Antibody variants against the Doc toxin

The target is Doc, the death on curing toxin of Methylovulum miyakonense: MVNKIYLAQIYFTDLSAYKIRPILVIKELDNDCICLQLTSQYRDNRIKLTNDDLIDGILKTDSLIIVPKNFTLHKTVLKRYIGEIKREKAVDIYKNFCKEIGCNK

The starting antibody Fv, with its heavy (HC) and light (LC) chains each numbered sequentially: VH: QVQLQQSGPELEKPGASVKISCKASGYTFTDYDMNWVKQSHGKSLEWIGLIPPFDGRISYNQKFRGKATLTVDKSSSTAYMDLLSLTSEDSAVYFCARQDTNDFSLEYWGSGTPVTVSS VL: DIELTQSPAIMSASPGEKVTMTCSASSSVEVVHWYQQKSGTSPKRWIYDTDTLASGVPGRFSGSGSGNSYSLTISSVEAEDDATYYCQQVYDSPSTFGSGTKVEIK

The predicted pose of the binder on its target:
């Protein structure tokens, strides 16, 4: 599941609301995944993702990956597979994520 | 063949409750979320909520919290909606509709259950 | 809640005319779905993921749009197209529908 993009149903803290959003899996746990959200809204601190960054699948529009905001999602809410990112793109994303959360090494 | 067979028309008095059924056939019931939609005469469609039969994690439109209760019976592949404390504003046709897992559209619809609340 | 505003509310067309209806969202949505409903019947899925025709939908129908502006076009209307068309967004709960565009064929 790591480095794959899915449409996921994401519940927010009020539990009465959800959003369906594309997410990138960055770490697989036993029953859960640690994920980053994709968006079409440009902002300076977001990582651009295009179809040239995929080894499989298709993005309908150019996307951005939101860092460092992340989600721990149960595997059952990962609904539709969209695609998989290239290894070099994954490394770039991981480095940016670690930079944003203050990794010292 | 996917079919959603809804229970028949209801005529009720104000303050009563009604339970509408939607029996699913032709697919694996637990694989798809069941949605409920209200259509008042001369008005648009209103989404009431959905229930995933797999885990029962219901999502309600806040407008219908306390009015509608969604349940499922996996053994009979049937979804239910209870409408509580009926008023004339609840007079409508109620549809069940199966959500597609890839695009989240309402691919299959039941025939609708008319509910009439008399004054 | 995301409000979907459909325009026009009602339109008339003669057979063979091209008609276009719009669905405007109060904030950006990823896709819209379209449903056709004939009087006294259940809605039918018509166009999903903005531009994909449902099974059995005639090729004269098309969908387009992005962000907060979407449209459904009938290139050459036929009598059987007499119906109300609803757009829907599903990606942000609560899911919402437009108020509908009623197409009347003369």
């Amino acid at each position: 599941m790591v480095n794959k993009i899915y449409l996921a149903q994401i519940y927010f803290t009020d539990l009465s609301a959800y959003k369906i959003r594309p997410i990138l899996v960055i770490k697989e746990l036993d029953n859960d995944c640690i994920c980053l959200q994709l968006t079409s809204q440009y902002r300076d601190n977001r990582i651009k993702l295009t179809n040239d960054d995929l080894i499989d699948g298709i993005l309908k529009t150019d996307s951005l990956i939101i860092v460092p905001k992340n989600f721990t999602l149960h595997k059952t809410v990962l609904k539709r597979y969209i695609g998989e990112i290239k290894r070099e793109k994954a490394v770039d994303i991981y480095k940016n994520f670690c930079k944003e959360i203050g990794c010292n090494k | 063949q996917v079919q959603l067979q809804q229970s028949g028309p209801e005529l009720e008095k104000p303050g009563a409750s009604v339970k509408i059924s939607c029996k699913a056939s032709g697919y694996t019931f637990t694989d798809y979320d069941m949605n409920w939609v209200k259509q008042s005469h001369g008005k648009s469609l209103e989404w009431i909520g959905l229930i995933p039969p797999f885990d029962g994690r219901i999502s309600y439109n806040q407008k219908f919290r306390g009015k509608a209760t969604l349940t499922v019976d996996k053994s009979s592949s049937t979804a239910y909606m209870d409408l509580l404390s009926l008023t004339s504003e609840d007079s409508a046709v109620y549809f069940c509709a199966r959500q597609d897992t890839n695009d989240f559209s309402l691919e299959y619809w039941g025939s609708g259950t008319p509910v009439t609340v008399s004054s | 809640d995301i409000e979907l505003t459909q325009s026009p509310a009602i339109m008339s067309a003669s057979p063979g005319e091209k008609v276009t209806m719009t669905c405007s969202a109060s904030s950006s949505v990823e896709v819209v779905h379209w449903y056709q409903q004939k009087s006294g019947t259940s809605p039918k899925r018509w166009i999903y993921d903005t531009d994909t025709l449902a099974s059995g939908v005639p090729g004269r129908f098309s969908g387009s749009g992005s962000g907060n502006s979407y449209s459904l076009t009938i290139s050459s209307v036929e009598a059987e197209d007499d119906a109300t068309y609803y757009c829907q967004q599903v990606y942000d709960s609560p899911s919402t529908f437009g108020s509908g565009t009623k197409v009347e064929i003369k």

All structures and binding effects here are computed predictions, not experimental measurements.

Q: HC Phe104 rests against target Leu7, Ile20 and Lys79, while LC Ser93 touches target Tyr18 and hydrogen-bonds to its backbone. So if I introduce HC Phe104Gln and LC Ser93Met, does binding go down?

A: Yes, predicted binding drops sharply, and no reliable complex emerges. Polar glutamine probably suits the target's leucine and isoleucine poorly, though either change could be responsible.

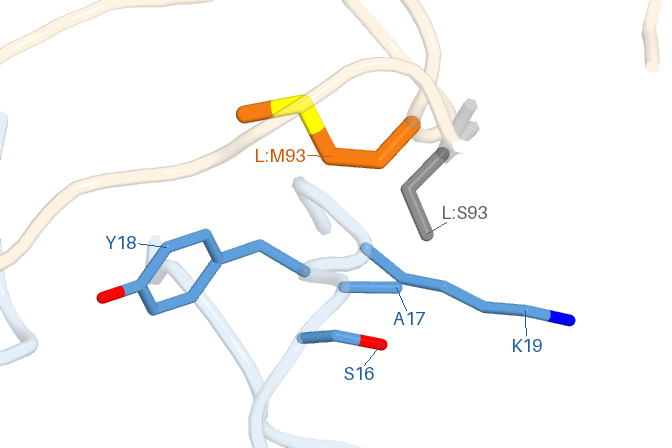
LC Ser93Met beside target Ser16, Ala17, Tyr18 and Lys19, with the old side chain gray, the new one orange and the target blue. Dashes in these pictures mark polar contacts in a single prediction; the discussion ignores those that don't recur across predictions.

Q: HC Asp33 grazes target Gln9, HC Phe104 covers target Leu7 and Ile20, and LC Asp49 forms a salt bridge with target Arg80. Could you tell me whether HC Asp33Val, HC Phe104Lys and LC Asp49Leu are likely to hurt the interaction?

A: Yes, they are predicted to hurt it badly, leaving the binding position uncertain. Putting a charge on a hydrophobic patch while removing a salt bridge may be doubly costly.

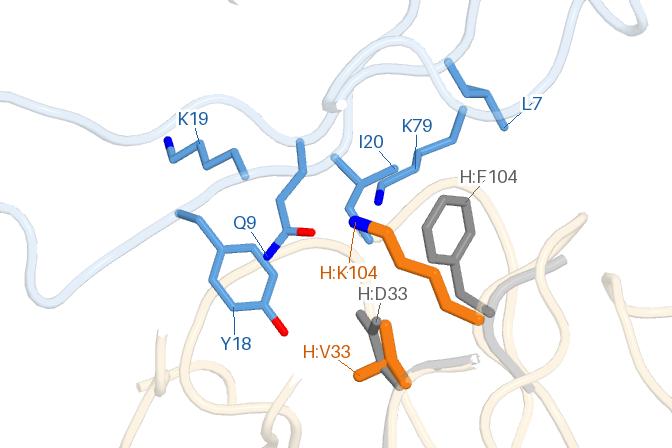
HC Phe104Lys and Asp33Val, overlaid on the parent's pose, near target Leu7, Gln9, Ile20 and Lys79.

Q: HC Pro52 has no lasting target contact, HC Thr101 brushes target Lys79 and Arg80, and LC Ser93 hydrogen-bonds to target Tyr18. How would you characterise the impact of HC Pro52Asp, HC Thr101Pro and LC Ser93Gly on the bound state?

A: The modelled bound state is destabilised. Its geometry is too uncertain for contacts to explain why.

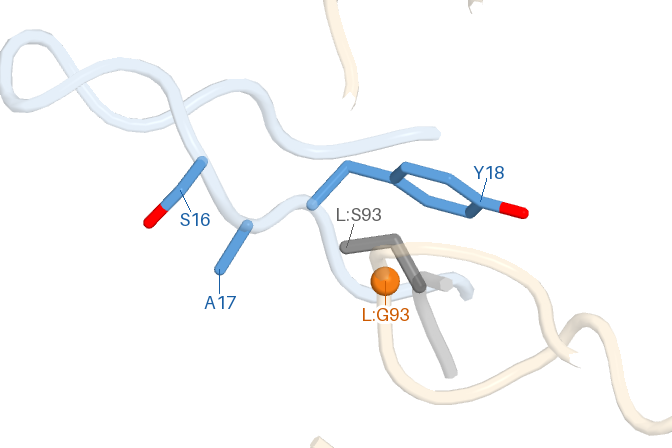
LC Ser93Gly beside target Ser16, Ala17 and Tyr18.

Q: LC Tyr91 lies against target Leu7 and Ile20, sharing a backbone hydrogen bond with the latter, and LC Ser93 holds target Tyr18. Is the LC Tyr91Ile and Ser93Asp variant predicted to bind less well than the parent sequence?

A: Yes, much weaker binding is predicted, with no dependable pose. One possible cost is stripping water from a charged aspartate beside the target's backbone.

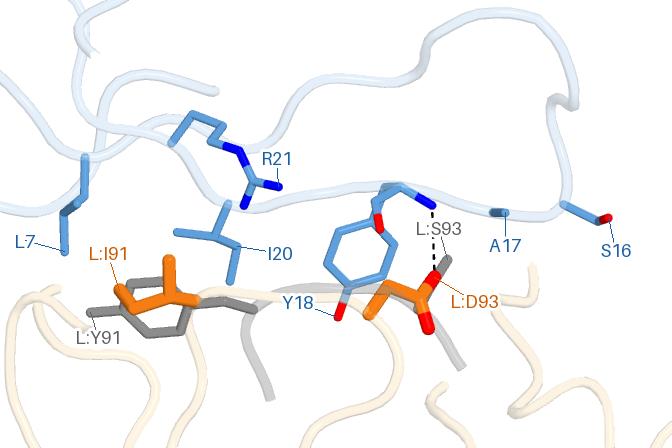
LC Tyr91Ile and Ser93Asp near target Leu7, Tyr18, Ile20 and Arg21.

Q: HC Phe104Ala removes the ring from target Leu7, Ile20 and Lys79, and LC Asp49Gln neutralises the partner of target Arg80. Pick the word for this variant's predicted binding: stronger or weaker?

A: Far weaker. The antibody cannot be placed reliably, perhaps because alanine leaves the hydrophobic patch uncovered and glutamine cannot form a salt bridge.

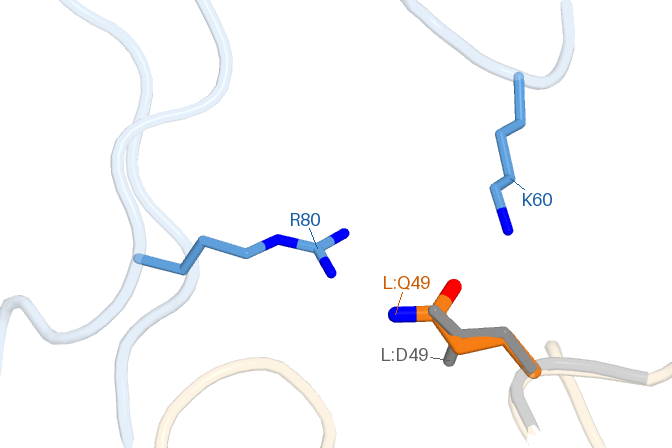
LC Asp49Gln, overlaid on the parent's pose, with target Lys60 and Arg80.

Q: HC Leu50 touches target Tyr18, and LC Asp49 pairs with target Arg80. If I introduce HC Leu50Tyr and LC Asp49Gly, does binding go down?

A: Yes, it is predicted to fall steeply, and the complex is poorly defined. Glycine gives up the charge pair, and the larger tyrosine may crowd its neighbours.

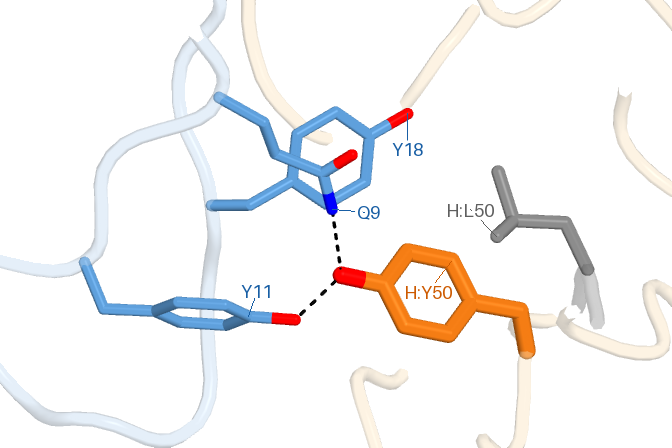
HC Leu50Tyr with target Gln9, Tyr11 and Tyr18.

Q: LC Tyr91 contacts target Leu7 and Ile20, and LC Ser93 contacts target Tyr18. Could you let me know whether LC Tyr91Arg and Ser93Gly are likely to hurt the interaction?

A: No, they are predicted to help, and this variant becomes the parent sequence. Both positions lose their packing but keep their backbone-to-backbone hydrogen bonds, to target Ile20 and Tyr18 respectively. HC Asp33 gains a salt bridge to target Lys79, and HC Trp47 and Ser59 settle against target Tyr18 and Tyr11. These gains may outweigh LC Arg91 sitting near the like-charged target Arg21 and LC Asp92 losing contact with target Lys19.

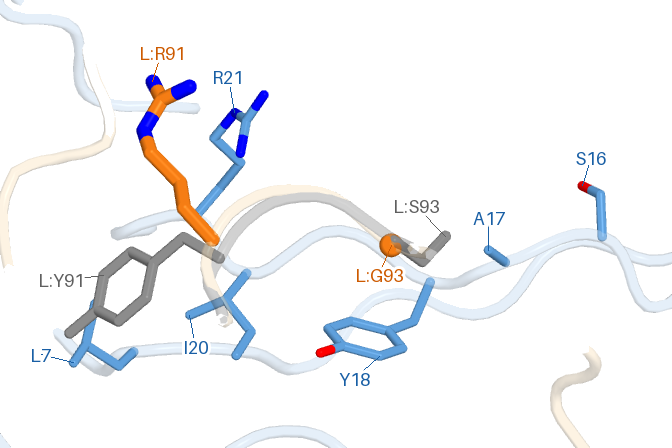
LC Tyr91Arg and Ser93Gly near target Leu7, Tyr18, Ile20 and Arg21.

Q: HC Phe104 now meets target Leu7, Gln9, Ile20 and Lys79. LC Val90 touches target Ile20 and hydrogen-bonds through its backbone to target Tyr18, which LC Ser95 skims. How do HC Phe104Ile, LC Val90Lys and LC Ser95Asp affect the bound state?

A: It is predicted to be greatly destabilised, with no clear binding geometry. Losing the ring and adding two charges probably suits this largely hydrophobic surface poorly.

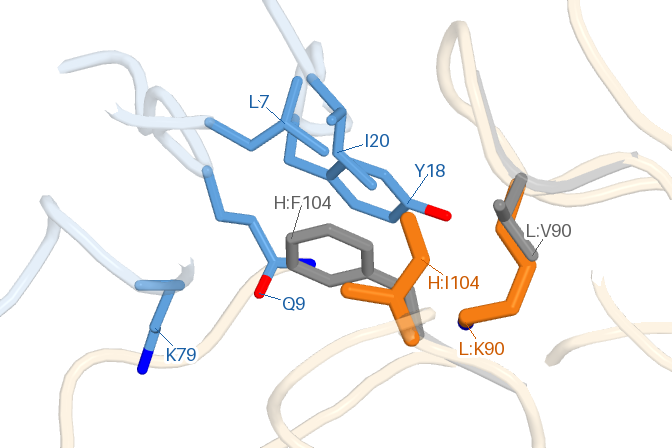
HC Phe104Ile and LC Val90Lys, overlaid on the parent's pose, near target Leu7, Tyr18 and Ile20.

Q: HC Ile58 just reaches target Leu15, and HC Phe104 spans target Leu7, Gln9, Ile20 and Lys79. Would HC Ile58Val with Phe104Val be expected to bind less well than the parent sequence?

A: Yes, weaker binding is expected. HC Val58 has no stable contact, and HC Val104 reaches only target Ile20, suggesting that valine is too small there. LC Arg91 gains packing against target Arg21, but HC Arg57 leaves target Tyr11, and HC Ser59 and LC Val90 lose hydrogen bonds to target Tyr18.

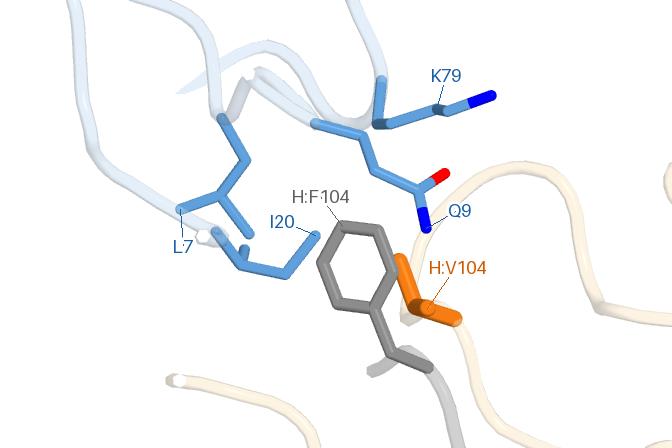
HC Phe104Val with target Leu7, Gln9, Ile20 and Lys79.

Q: HC Ile58 grazes target Leu15, and LC Pro94 sits against target Ala17. With HC Ile58Val and LC Pro94Met, is predicted binding stronger or weaker?

A: Much weaker, with no trustworthy pose. Proline's rigid ring may shape the LC loop that bonds to the target's backbone, a job flexible methionine would do poorly.

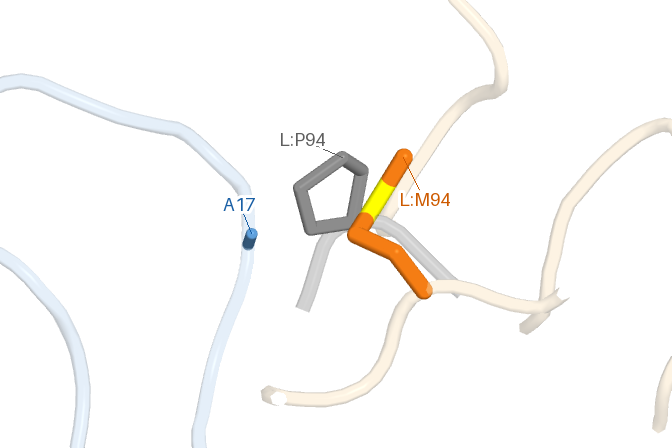
LC Pro94Met beside target Ala17.

Q: HC Asp33 bonds to target Tyr11 and Lys79. HC Ser59 touches target Tyr11 and hydrogen-bonds to the target backbone at Ser16 and Tyr18, while LC Ser95 brushes that Tyr18. If I introduce HC Asp33Gly, HC Ser59Gly and LC Ser95Asp, does binding go down?

A: Yes, computed binding drops greatly, and the pose is unresolved. The glycines remove polar side chains and may also loosen their loops.

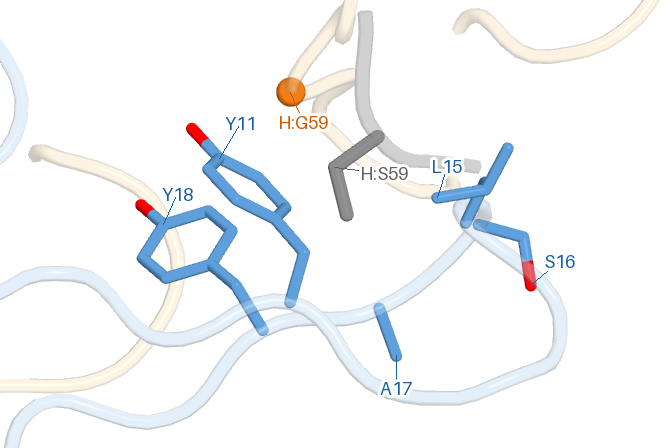
HC Ser59Gly near target Tyr11, Ser16 and Tyr18.

Q: HC Leu50 lies against target Tyr11 and Tyr18, while HC Pro52 scarcely reaches that Tyr11. Could you say whether HC Leu50Val and Pro52Leu are likely to hurt the interaction?

A: No, they are expected to help, and both join the parent sequence. HC Val50 keeps only target Tyr11, which HC Leu52 now also presses against. Leucine's longer hydrophobic reach may more than repay the contact lost with target Tyr18.

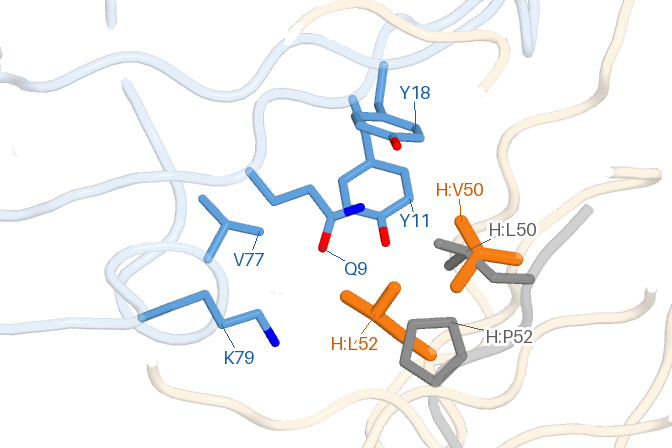
HC Leu50Val and Pro52Leu near target Tyr11, Tyr18 and Val77.

Q: HC Leu52 touches target Tyr11, HC Phe104 covers the patch around target Ile20, and LC Asp92 forms a salt bridge with target Arg21. How would you describe the impact of HC Leu52Val, HC Phe104Asn and LC Asp92Glu on the bound state?

A: The modelled state is severely destabilised and ill defined. Glutamate keeps the charge, so lost hydrophobic bulk on the HC is a plausible cause.

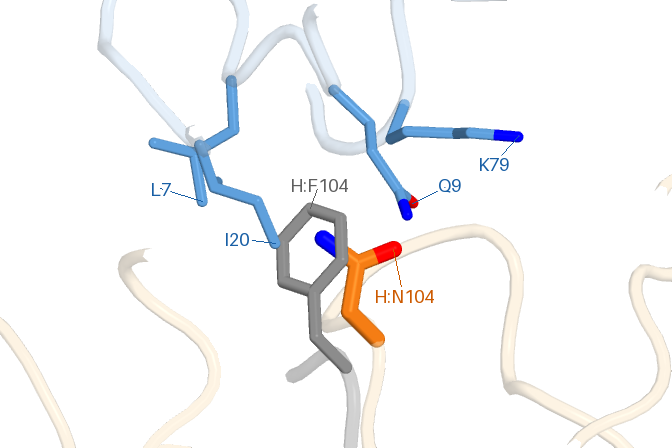
HC Phe104Asn with target Leu7, Gln9, Ile20 and Lys79.

Q: HC Ile58 skims target Tyr11 and Leu15. HC Ser59 nestles against target Tyr11 and Tyr18 and bonds to the target's backbone. Would poorer binding be expected from HC Ile58Leu with Ser59Trp?

A: Yes, far weaker binding is predicted. HC Leu58 makes no lasting contact, and HC Trp59 lies on target Ala17 and Tyr18 without serine's hydrogen bonds. HC Val50 and Leu52 lose target Tyr11, and HC Tyr60 loses its backbone bond to target Leu15. The bulky tryptophan may wedge the surfaces apart.

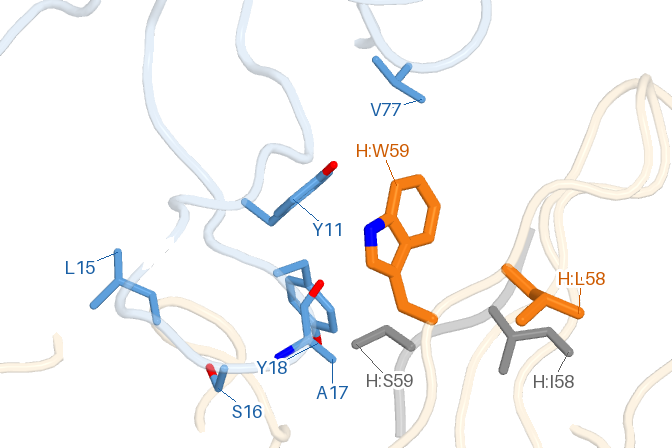
HC Ser59Trp and Ile58Leu near target Tyr11, Leu15, Ala17 and Tyr18.

Q: HC Asp33 forms a salt bridge with target Lys79, and HC Ile58 brushes target Tyr11 and Leu15. Pick the word for predicted binding with HC Asp33Thr and Ile58Leu: stronger or weaker?

A: Weaker, by a wide margin. The antibody shifts, leaving HC Thr33 and Leu58 faintly touching target Lys60 and Ile58. HC Leu52, Phe54 and Gln99 lose target Tyr11, Thr76 and Gln9, respectively. Threonine may remove an anchor without supplying another.

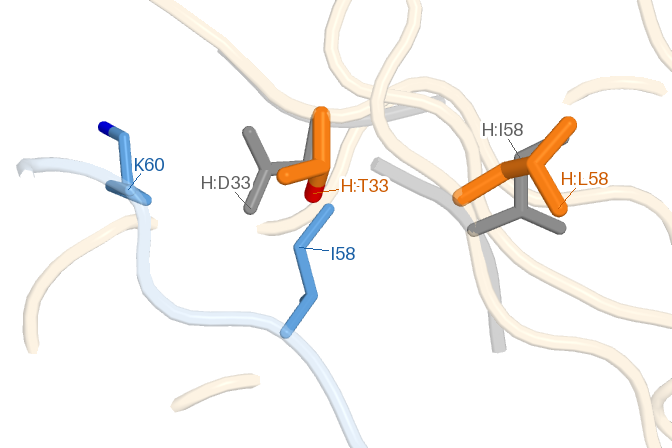
HC Asp33Thr and Ile58Leu with target Ile58 and Lys60, the parent overlaid on the variant's pose.

Q: HC Asp33 pairs with target Lys79, HC Val50 touches target Tyr11, and HC Thr101 grazes target Lys79 and Arg80. So if I introduce HC Asp33His, Val50Leu and Thr101Pro, does binding go down?

A: No, predicted binding goes up, and all three enter the parent sequence. HC His33 hydrogen-bonds to target Tyr11 and lies against it and target Val77. HC Leu50 returns to target Tyr18, and HC Pro101 rests on target Lys79. HC Leu52 trades target Tyr11 for Val77, HC Phe54 trades target Thr76 for Asn31, HC Asp31 picks up that Thr76, and HC Ser59 leaves target Tyr11. Broader packing probably compensates for the lost salt bridge.

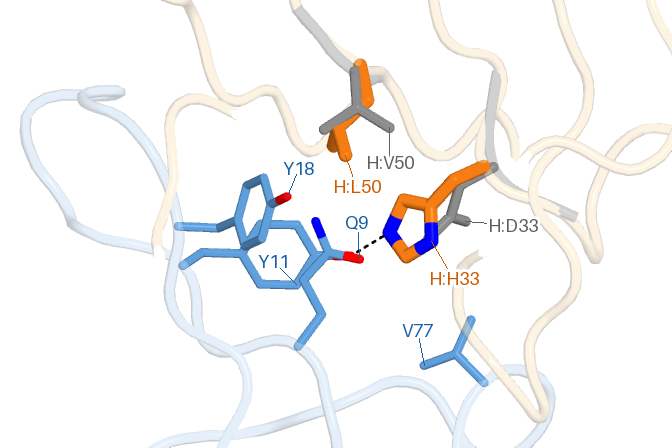
HC Asp33His and Val50Leu near target Tyr11, Tyr18 and Val77, the parent overlaid on the variant's pose.

Q: HC Ile58 lightly touches target Tyr11 and Leu15, as LC Ser95 does target Tyr18. Could you tell me whether HC Ile58Val and LC Ser95Ala are likely to hurt the interaction?

A: No, the predicted interaction stays about the same, and the parent sequence is kept. HC Val58 settles onto target Leu15, and LC Ala95 still only skims target Tyr18. HC Arg57 loses a hydrogen bond to target Thr72, and HC Ser59 and Tyr60 lose packing against target Tyr18 and Leu15, so gains and losses may cancel.

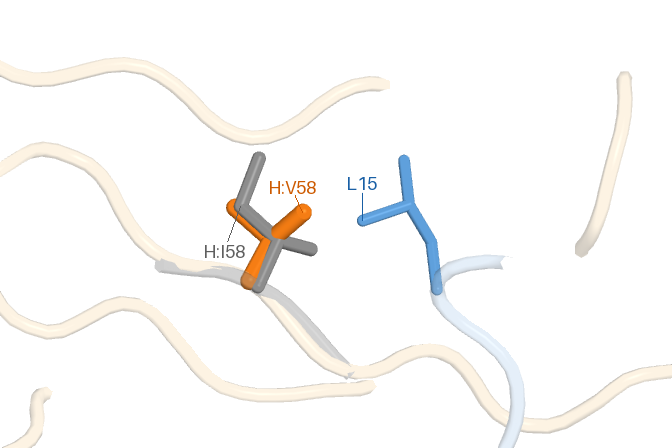
HC Ile58Val beside target Leu15.

The best design carries HC Asp33His, Pro52Leu and Thr101Pro with LC Tyr91Arg and Ser93Gly. Its interface is confidently modelled, and it is predicted to bind far better than the start: VH: QVQLQQSGPELEKPGASVKISCKASGYTFTDYHMNWVKQSHGKSLEWIGLILPFDGRISYNQKFRGKATLTVDKSSSTAYMDLLSLTSEDSAVYFCARQDPNDFSLEYWGSGTPVTVSS VL: DIELTQSPAIMSASPGEKVTMTCSASSSVEVVHWYQQKSGTSPKRWIYDTDTLASGVPGRFSGSGSGNSYSLTISSVEAEDDATYYCQQVRDGPSTFGSGTKVEIK

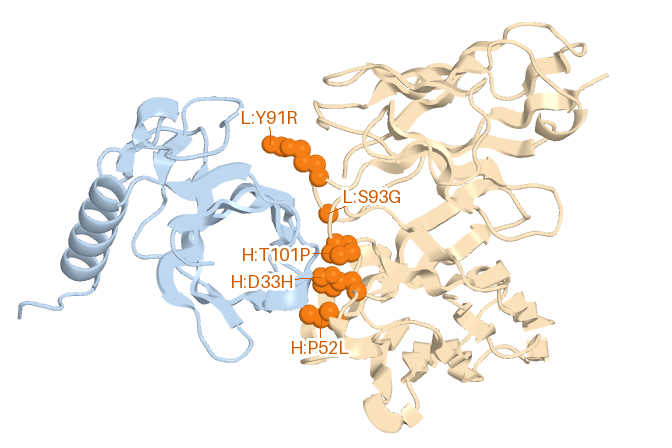
The final complex, with the target pale blue, the antibody pale orange and side chains that differ from the start as orange spheres.

Against Doc, the predictions favor hydrophobic packing framed by backbone hydrogen bonds and salt bridges. Every variant combines changes, so preferences at single positions are inferences.

On the HC, they favor the large aromatic Phe104 over target Leu7 and Ile20, as every variant replacing it fares worse. They also favor Trp47, Leu50 and a small Ser59 around target Tyr18, a hydrophobic Leu52 against target His74 and Val77, and Pro101 against target Lys79. HC position 33 does best with histidine, which can both pack against and hydrogen-bond to target Tyr11.

On the LC, they favor acidic Asp49 and Asp92 opposite target Arg80 and Arg21, with nonpolar Val90 and Pro94 against target Ile20 and Ala17. LC Arg91 and Gly93 grip the target through their backbones, yet the other side chains substituted there appear only in much poorer variants.

The predictions argue against shrinking HC Phe104 or making it polar, neutralising LC Asp49, replacing LC Pro94 with methionine, and putting tryptophan or glycine at HC position 59.